Changing a minibinder against a class I SAM-dependent methyltransferase

The target is a class I SAM-dependent methyltransferase from Actinomycetes.

Target sequence: MHELDQQLIARWSASINGQIIDAGCGPGHWTSYLHGQGATIEGIDLVPEFINDARRRFPEVPFRLGSFIAMESADRIASGVLAWYSLIHISPDDVPLALREFARILVPGGHLLIGFFDGLPRTPSHMRLQLRTTGPLSRWSAF

Starting binder sequence: MSMSDEIMEIIADILQKAMKRYKEKMKKAKEGGDPDWYNIKRFVLIVHPAPDNPDEVDIYFIDLD

Co-folded model of the target and the binder:
Amino acid sequence: MHELDQQLIARWSASINGQIIDAGCGPGHWTSYLHGQGATIEGIDLVPEFINDARRRFPEVPFRLGSFIAMESADRIASGVLAWYSLIHISPDDVPLALREFARILVPGGHLLIGFFDGLPRTPSHMRLQLRTTGPLSRWSAF
Amino acid sequence: MSMSDEIMEIIADILQKAMKRYKEKMKKAKEGGDPDWYNIKRFVLIVHPAPDNPDEVDIYFIDLD
């Protein structure tokens, strides 16, 4: 784990009060790191060997076998979702399914962090968007 | 408040395009070192409610390199 990546993710995690889900946790290095920083966190991965290895290496850290495009978690149980390069393992066509699951399990006001690769120059560093309410009269506003 | 379908579509479009570009460059790298493969960039997308307005969402796009 790169030190700058650790600083970014730790600062993000420290701002979250409540359960964090590490979606696609692999062998559990990020889950364990954040758990050691005091986060309430659980790792989820589809690969049984990764979960078995994570549980063996980090026995005090919670890990669960599961798919982050169809999680068995209840609605609104997470205050944060971390997806650190885990989306590279699914088809681009499945990205909306993953995002729907992240949105489903997140509480209102929950945080999302996604690490991903791109081959293009930098896009804008910040956007502010109107959160659409559930009412039909809700309107988006641009910046 | 939950993330709206419109926010999800924006985020999905960003990620799907990035993933397709990444996968194409990785394929070229496997085929014998396309020089452009070294230009793959690492990004983080952070989404949370705006601190000063719960009806707004901030989306941060952070370049790690």
């Amino acid at each position: 784990m790169h030190e700058l990546d650790q600083q970014l993710i730790a600062r993000w995690s420290a701002s979250i009060n409540g359960q964090i889900i590490d979606a696609g946790c692999g062998p559990g290095h990020w889950t364990s790191y954040l758990h050691g920083q005091g986060a309430t966190i659980e790792g989820i991965d589809l690969v049984p060997e990764f979960i078995n290895d994570a549980r063996r290496r980090f026995p005090e850290v919670p890990f669960r076998l599961g798919s982050f495009i169809a999680m068995e978690s209840a609605d609104r149980i997470a205050s944060g979702v971390l997806a650190w390069y885990s989306l590279i393992h699914i088809s681009p066509d499945d990205v909306p399914l993953a995002l729907r699951e992240f949105a489903r399990i997140l509480v209102p006001g929950g945080h999302l962090l996604i690490g991903f690769f791109d081959g293009l120059p930098r896009t804008p560093s910040h956007m502010r968007l109107q959160l659409r309410t559930t009412g039909p009269l809700s309107r988006w506003s641009a910046f | 408040m939950s993330m709206s379908d419109e926010i999800m579509e924006i985020i999905a479009d960003i990620l799907q395009k990035a993933m397709k570009r990444y996968k194409e460059k990785m394929k070229k790298a496997k085929e014998g070192g396309d020089p452009d493969w070294y230009n793959i960039k690492r990004f983080v997308l952070i989404v949370h409610p705006a601190p000063d307005n719960p009806d707004e969402v901030d989306i941060y796009f952070i370049d790690l390199d």

Every structure and outcome here is computed rather than measured.

Do K41R and Y60Q weaken predicted binding? No, they strengthen it. In the binder's first strand, R41 keeps its backbone hydrogen bond to target D118 and also reaches target R122. In the second strand, Q60 gives up the tyrosine's contact with target H126. The binder also repositions, so neither change can take sole credit. Both carry forward.

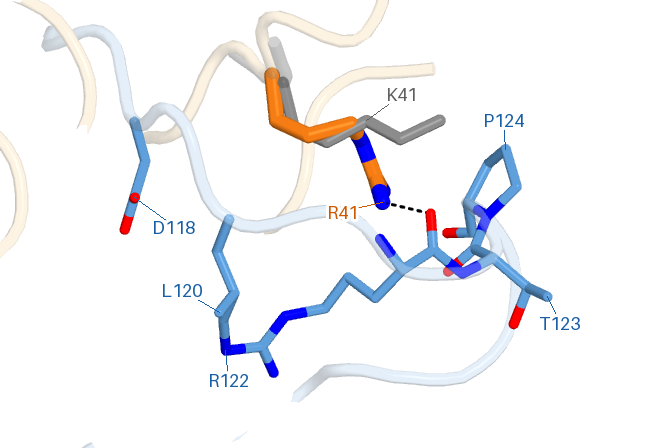
K41R near target D118 and R122, with the old binder overlaid on the new pose, the old side chain gray, the new one orange and target residues blue. Throughout, dashed lines are the polar contacts of just the one model drawn; the discussion ignores those that don't recur across predictions.

How would binding shift with the loop changes I40V, A50S and D55Y? It would probably not shift. The smaller V40 loses contact with target F117, S50 only grazes target R132, and Y55 finds no lasting partner. These contacts seem dispensable, and the candidate is set aside.

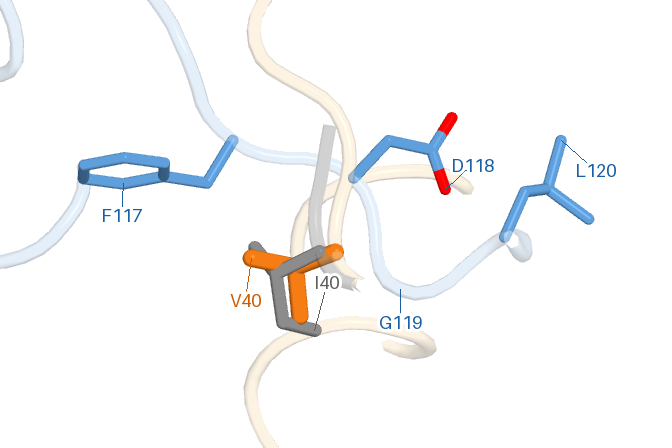
I40V near target F117 and D118.

Would the binder bind better or worse after P49A? Better, by prediction. Proline, at the end of the first strand, rests against target G109 and H111 but has no backbone NH to donate. Alanine has one and forms a backbone hydrogen bond with target G110, plausibly extending the pairing between strands. P49A is kept.

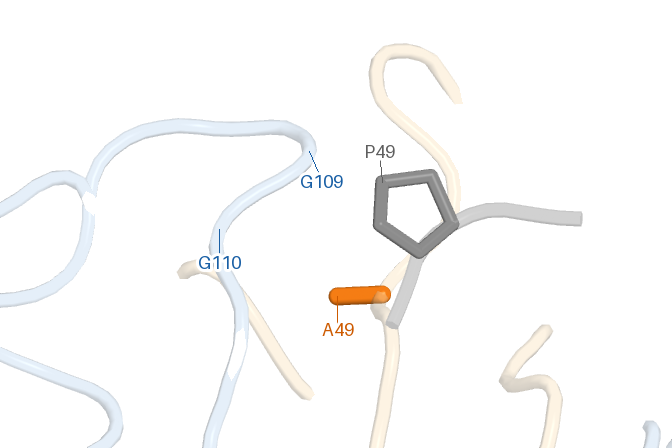
P49A near target G109 and G110, with the old binder overlaid on the new pose.

Do Y22I and L45N bring stronger predicted binding than the best design so far? No, it weakens sharply. Helix residue Y22 lies against target F117, and first-strand L45 hydrogen-bonds through its backbone to target I114. The candidate has no reliable placement, so its contacts cannot be read, though a polar asparagine may suit this hydrophobic stretch poorly.

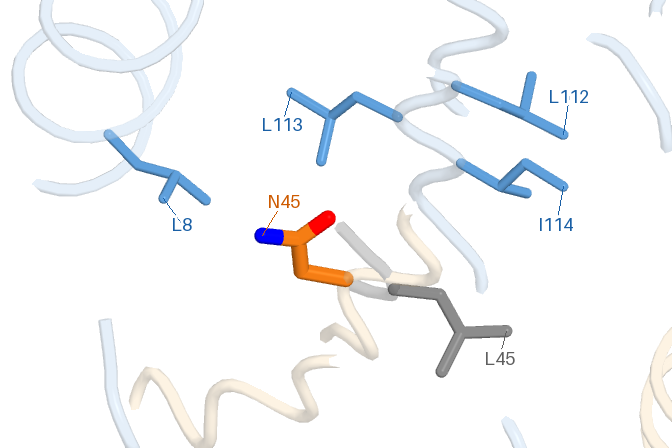
L45N near target L113 and I114.

Does the candidate with Y22F, A50V and D58Q outperform the best design so far? No, it is predicted to underperform. F22 preserves the contact with target F117, while positions 50 and 58 make little or no contact before or after. Binder M1 rearranges, but the contacts offer no clear cause.

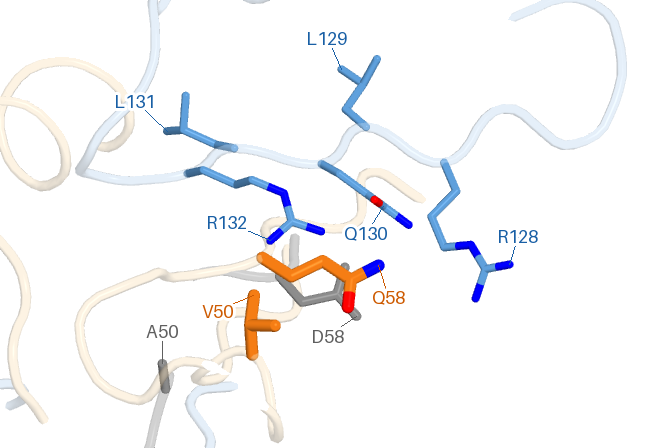
D58Q and A50V, with target residues R128 to R132.

Would one anticipate poorer binding with P51F, Q60H and I62M? Yes, much poorer binding is expected. The bulky loop residue F51 meets target A103, whereas proline meets G109. In the second strand, H60 gains target Q130 and M62 engages target L8 more fully, yet binder M1 loses target R100, A103 and R104. New contacts need not mean a better fit.

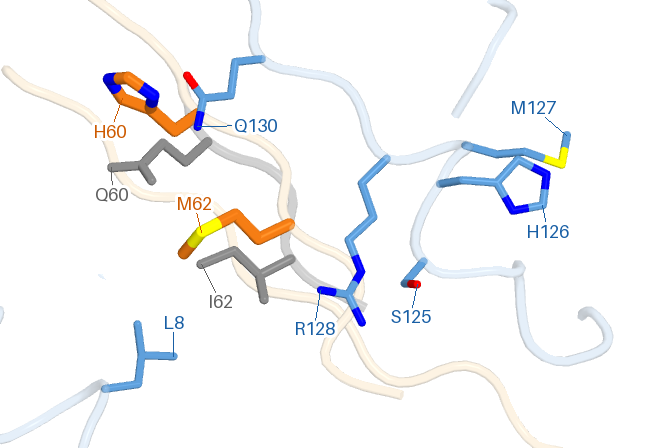
I62M and Q60H near target L8, H126 and Q130.

Does L45T make this a weaker binder? Yes, the prediction is weaker. The backbone hydrogen bond to target I114 survives, which points to the side chain. Threonine is shorter and more polar than leucine, and may fit less well between the binder's core and the hydrophobic target surface.

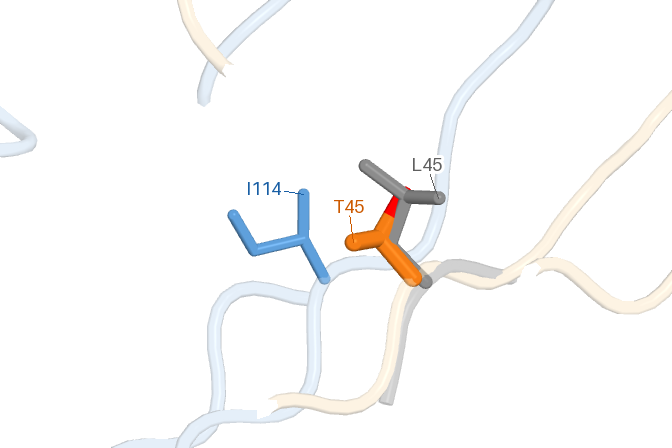
L45T beside target I114.

How would binding shift if the binder took on Q16E? Probably very little. Glutamine, in the helix, hydrogen-bonds to the backbone of target P92 and touches target V95. Glutamate cannot donate that bond and only skims the patch, so the bond appears inessential. Q16 stays.

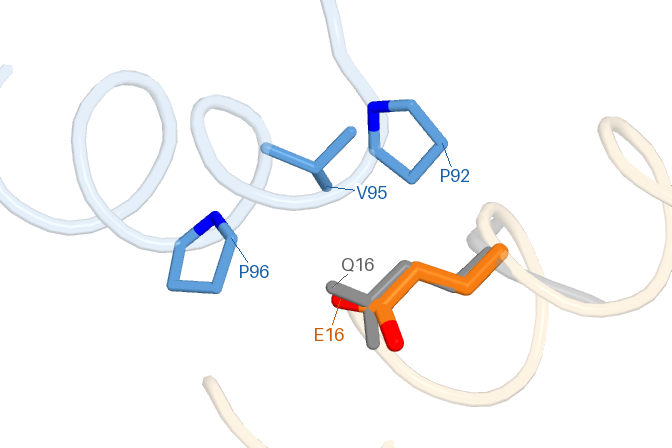
Q16E near target P92, V95 and P96.

Would the binder bind better or worse after L45E and V47I? Far worse, the model suggests. Both first-strand positions lose their backbone hydrogen bonds, to target I114 and L112 respectively, and instead touch target W12 and H111. A charge in this hydrophobic stretch plausibly disrupts the pairing, though V47I may contribute.

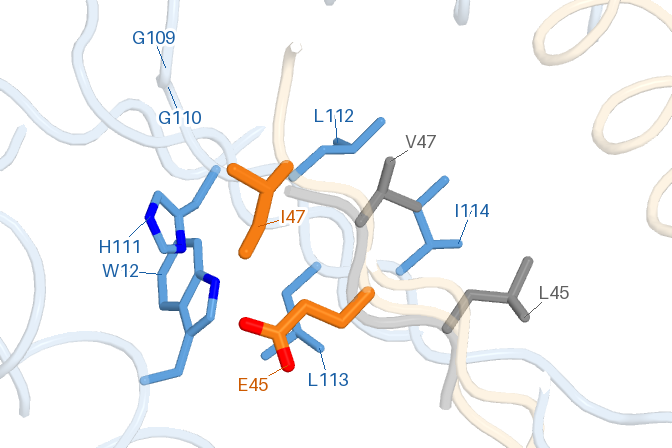
L45E and V47I near target W12, H111, L112 and I114.

Do M19R, K27R and H48Q bring stronger binding than the best design so far? Yes, stronger binding is predicted. In the helix, R19 retains methionine's contacts with target P92 and F116, loses V95, and adds hydrogen bonds to the backbone of target L87 and I88. R27, like the lysine, has no lasting partner, and Q48 reproduces histidine's contacts with target G109 and H111. R19 is the likeliest cause, though it is not tested alone. All are kept.

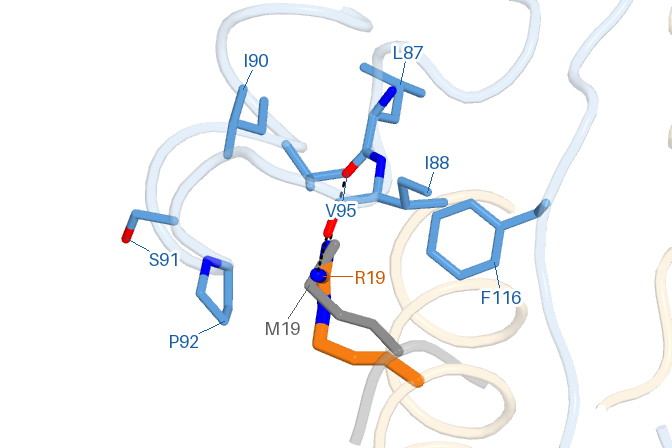
M19R near target L87, I88, P92 and F116.

Does the candidate with the helix changes M8L and K28R outperform the best design so far? No, they are predicted to perform alike. Leucine covers target L99, R100 and A103 as methionine does, and position 28 stays out of contact. Either hydrophobic residue seems to serve at position 8, and neither change is kept.

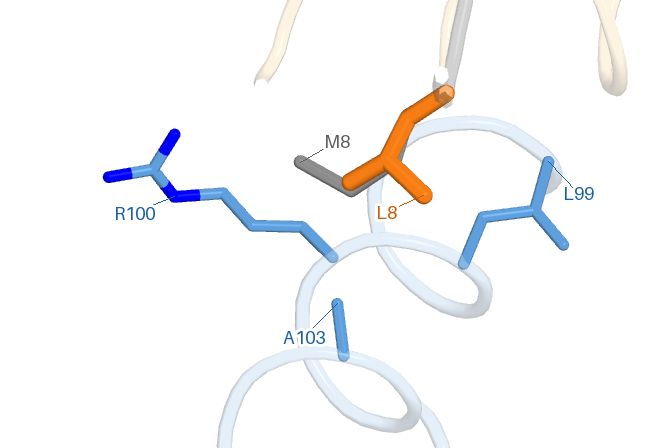
M8L near target L99, R100 and A103.

Would one anticipate poorer binding with F43K, L45T and D63N? Yes, a large drop is expected. Positions 43 and 45 lose their backbone hydrogen bonds to target F116 and I114, and N63 loses a faint contact around target R122. The first strand seems to loosen. L45T is already unfavorable alone, but the share of the other changes is unclear.

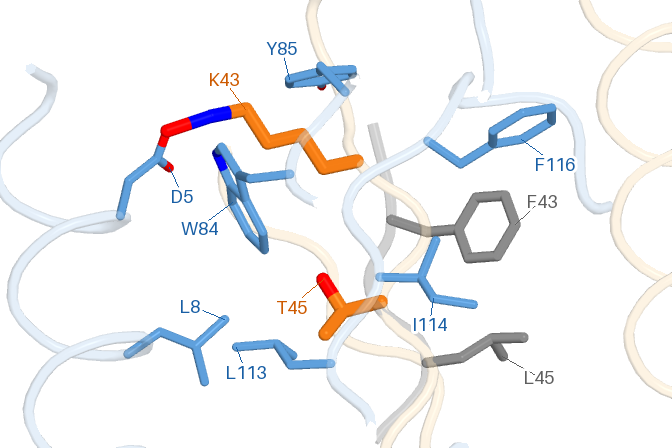
F43K and L45T near target Y85, I114 and F116.

Do K17E, L45T and A50D make this a weaker binder? Yes, a far weaker one in prediction. T45 keeps its backbone bond to target I114. E17 and D50 lose marginal contacts with target S141 and G109, and binder S2 leaves target A103 and L106. L45T probably contributes, but the added negative charges may also matter.

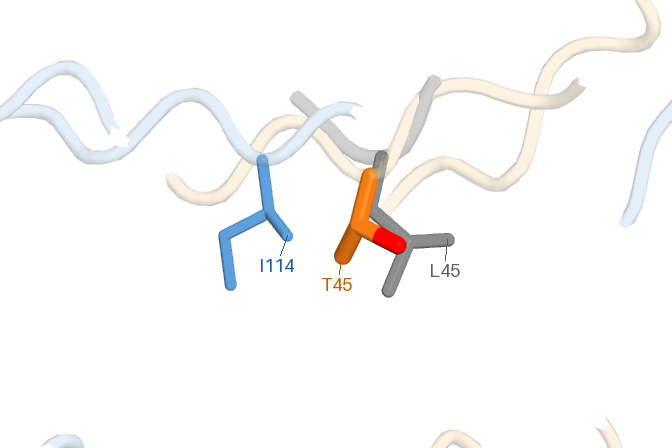
L45T next to target I114.

How would binding shift with R42E, D58L and I59V? It would likely weaken greatly. R42 forms a salt bridge with target D5, whereas E42 puts a like charge there, although it pairs with target R122. L58 loses the salt bridge to target R128, and position 59 moves its backbone bond from target M127 to L131 as the binder repositions. Both charge mismatch and altered strand pairing are plausible causes.

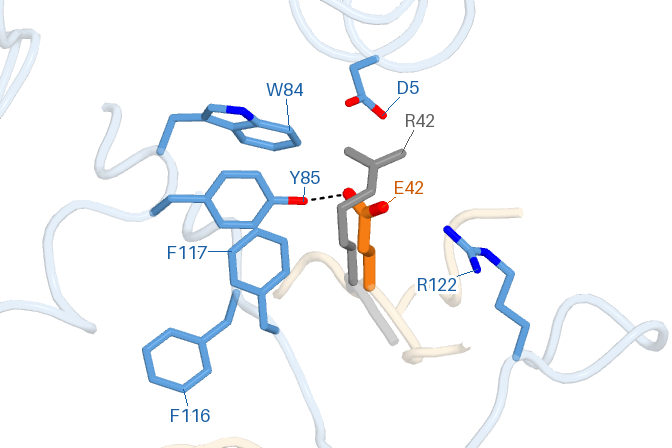
R42E near target D5, Y85, F117 and R122.

Would the binder bind better or worse after E56D? Neither, it should be similar. The shorter acid in the second strand keeps the salt bridge to target R128 and hydrogen-bonds to target Q130. Charge may matter more than length here. E56 stays.

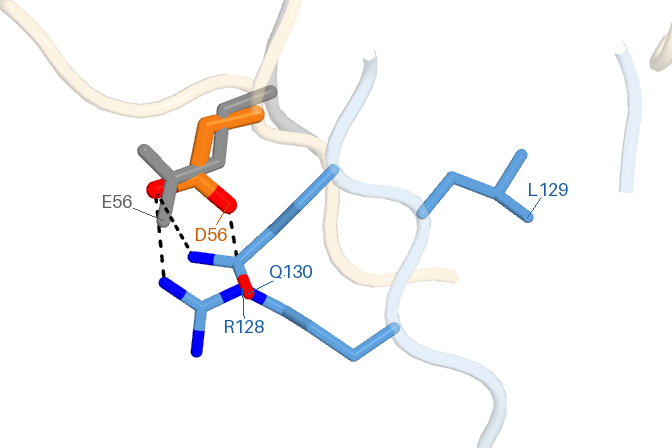
E56D near target R128 and Q130.

Does F43K bring stronger binding than the best design so far? No, predicted binding is about equal. Lysine keeps the backbone bond and side-chain contact with target F116, and trades the ring's contacts with target F117 and R122 for a salt bridge to target D118. This suggests F43K alone does not explain its earlier poor result alongside L45T and D63N. F43 stays.

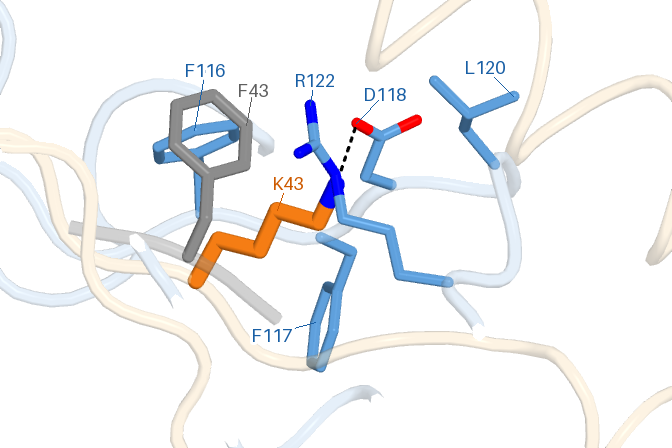
F43K near target F116, F117 and D118.

Does the D65N candidate outperform the best design so far? No, it is predicted to underperform. The terminal aspartate has no lasting partner, while asparagine touches target R122 and hydrogen-bonds to it through the backbone. However, the binder's helix loses contacts with target G119, L129 and L131. The local contacts do not explain the decline, and D65 stays.

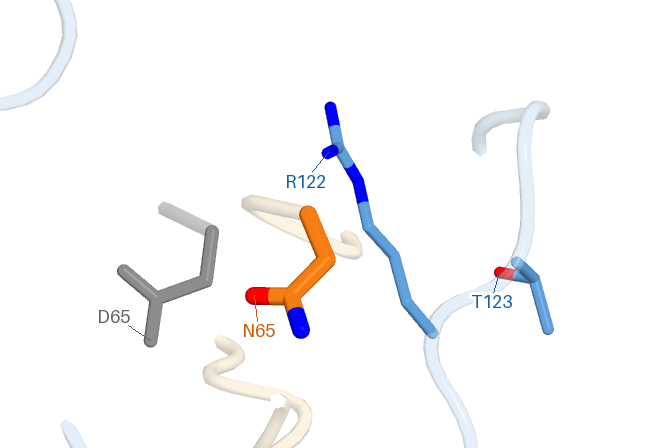
D65N near target R122 and T123.

The best design overall carries M19R, K27R, K41R, H48Q, P49A and Y60Q, and is predicted to bind far better than the start.

Final binder sequence: MSMSDEIMEIIADILQKARKRYKEKMRKAKEGGDPDWYNIRRFVLIVQAAPDNPDEVDIQFIDLD

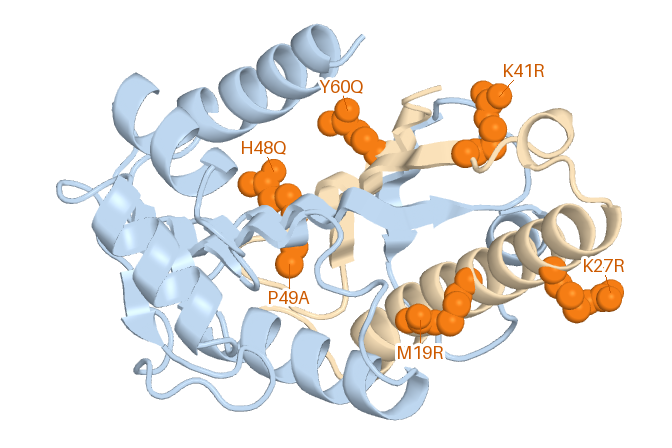
The final complex, with the target pale blue, the binder pale orange and side chains that differ from the start as orange spheres.

The predictions favor a binder whose strands pair with the target's backbone: positions 41, 43, 45 and 47 with target D118, F116, I114 and L112, and positions 57, 59 and 61 with target L129, M127 and S125. They favor leucine at 45, where every candidate with a polar or charged replacement does worse, and alanine over proline at 49. Along the helix, hydrophobic residues at 8, 11 and 15 cover target L99, I114 and F116, and a long hydrogen-bond donor at 19 appears to suit the backbone of target L87 and I88.

Charges appear best matched, with binder R42 facing target D5 and acids at 56 and 58 facing target R128. Position 43 accepts phenylalanine or lysine, and position 16 glutamine or glutamate. The predictions argue against D65N and against combinations that disturb the strand pairing or pull the binder's N-terminus away from target A103, even when they add contacts elsewhere.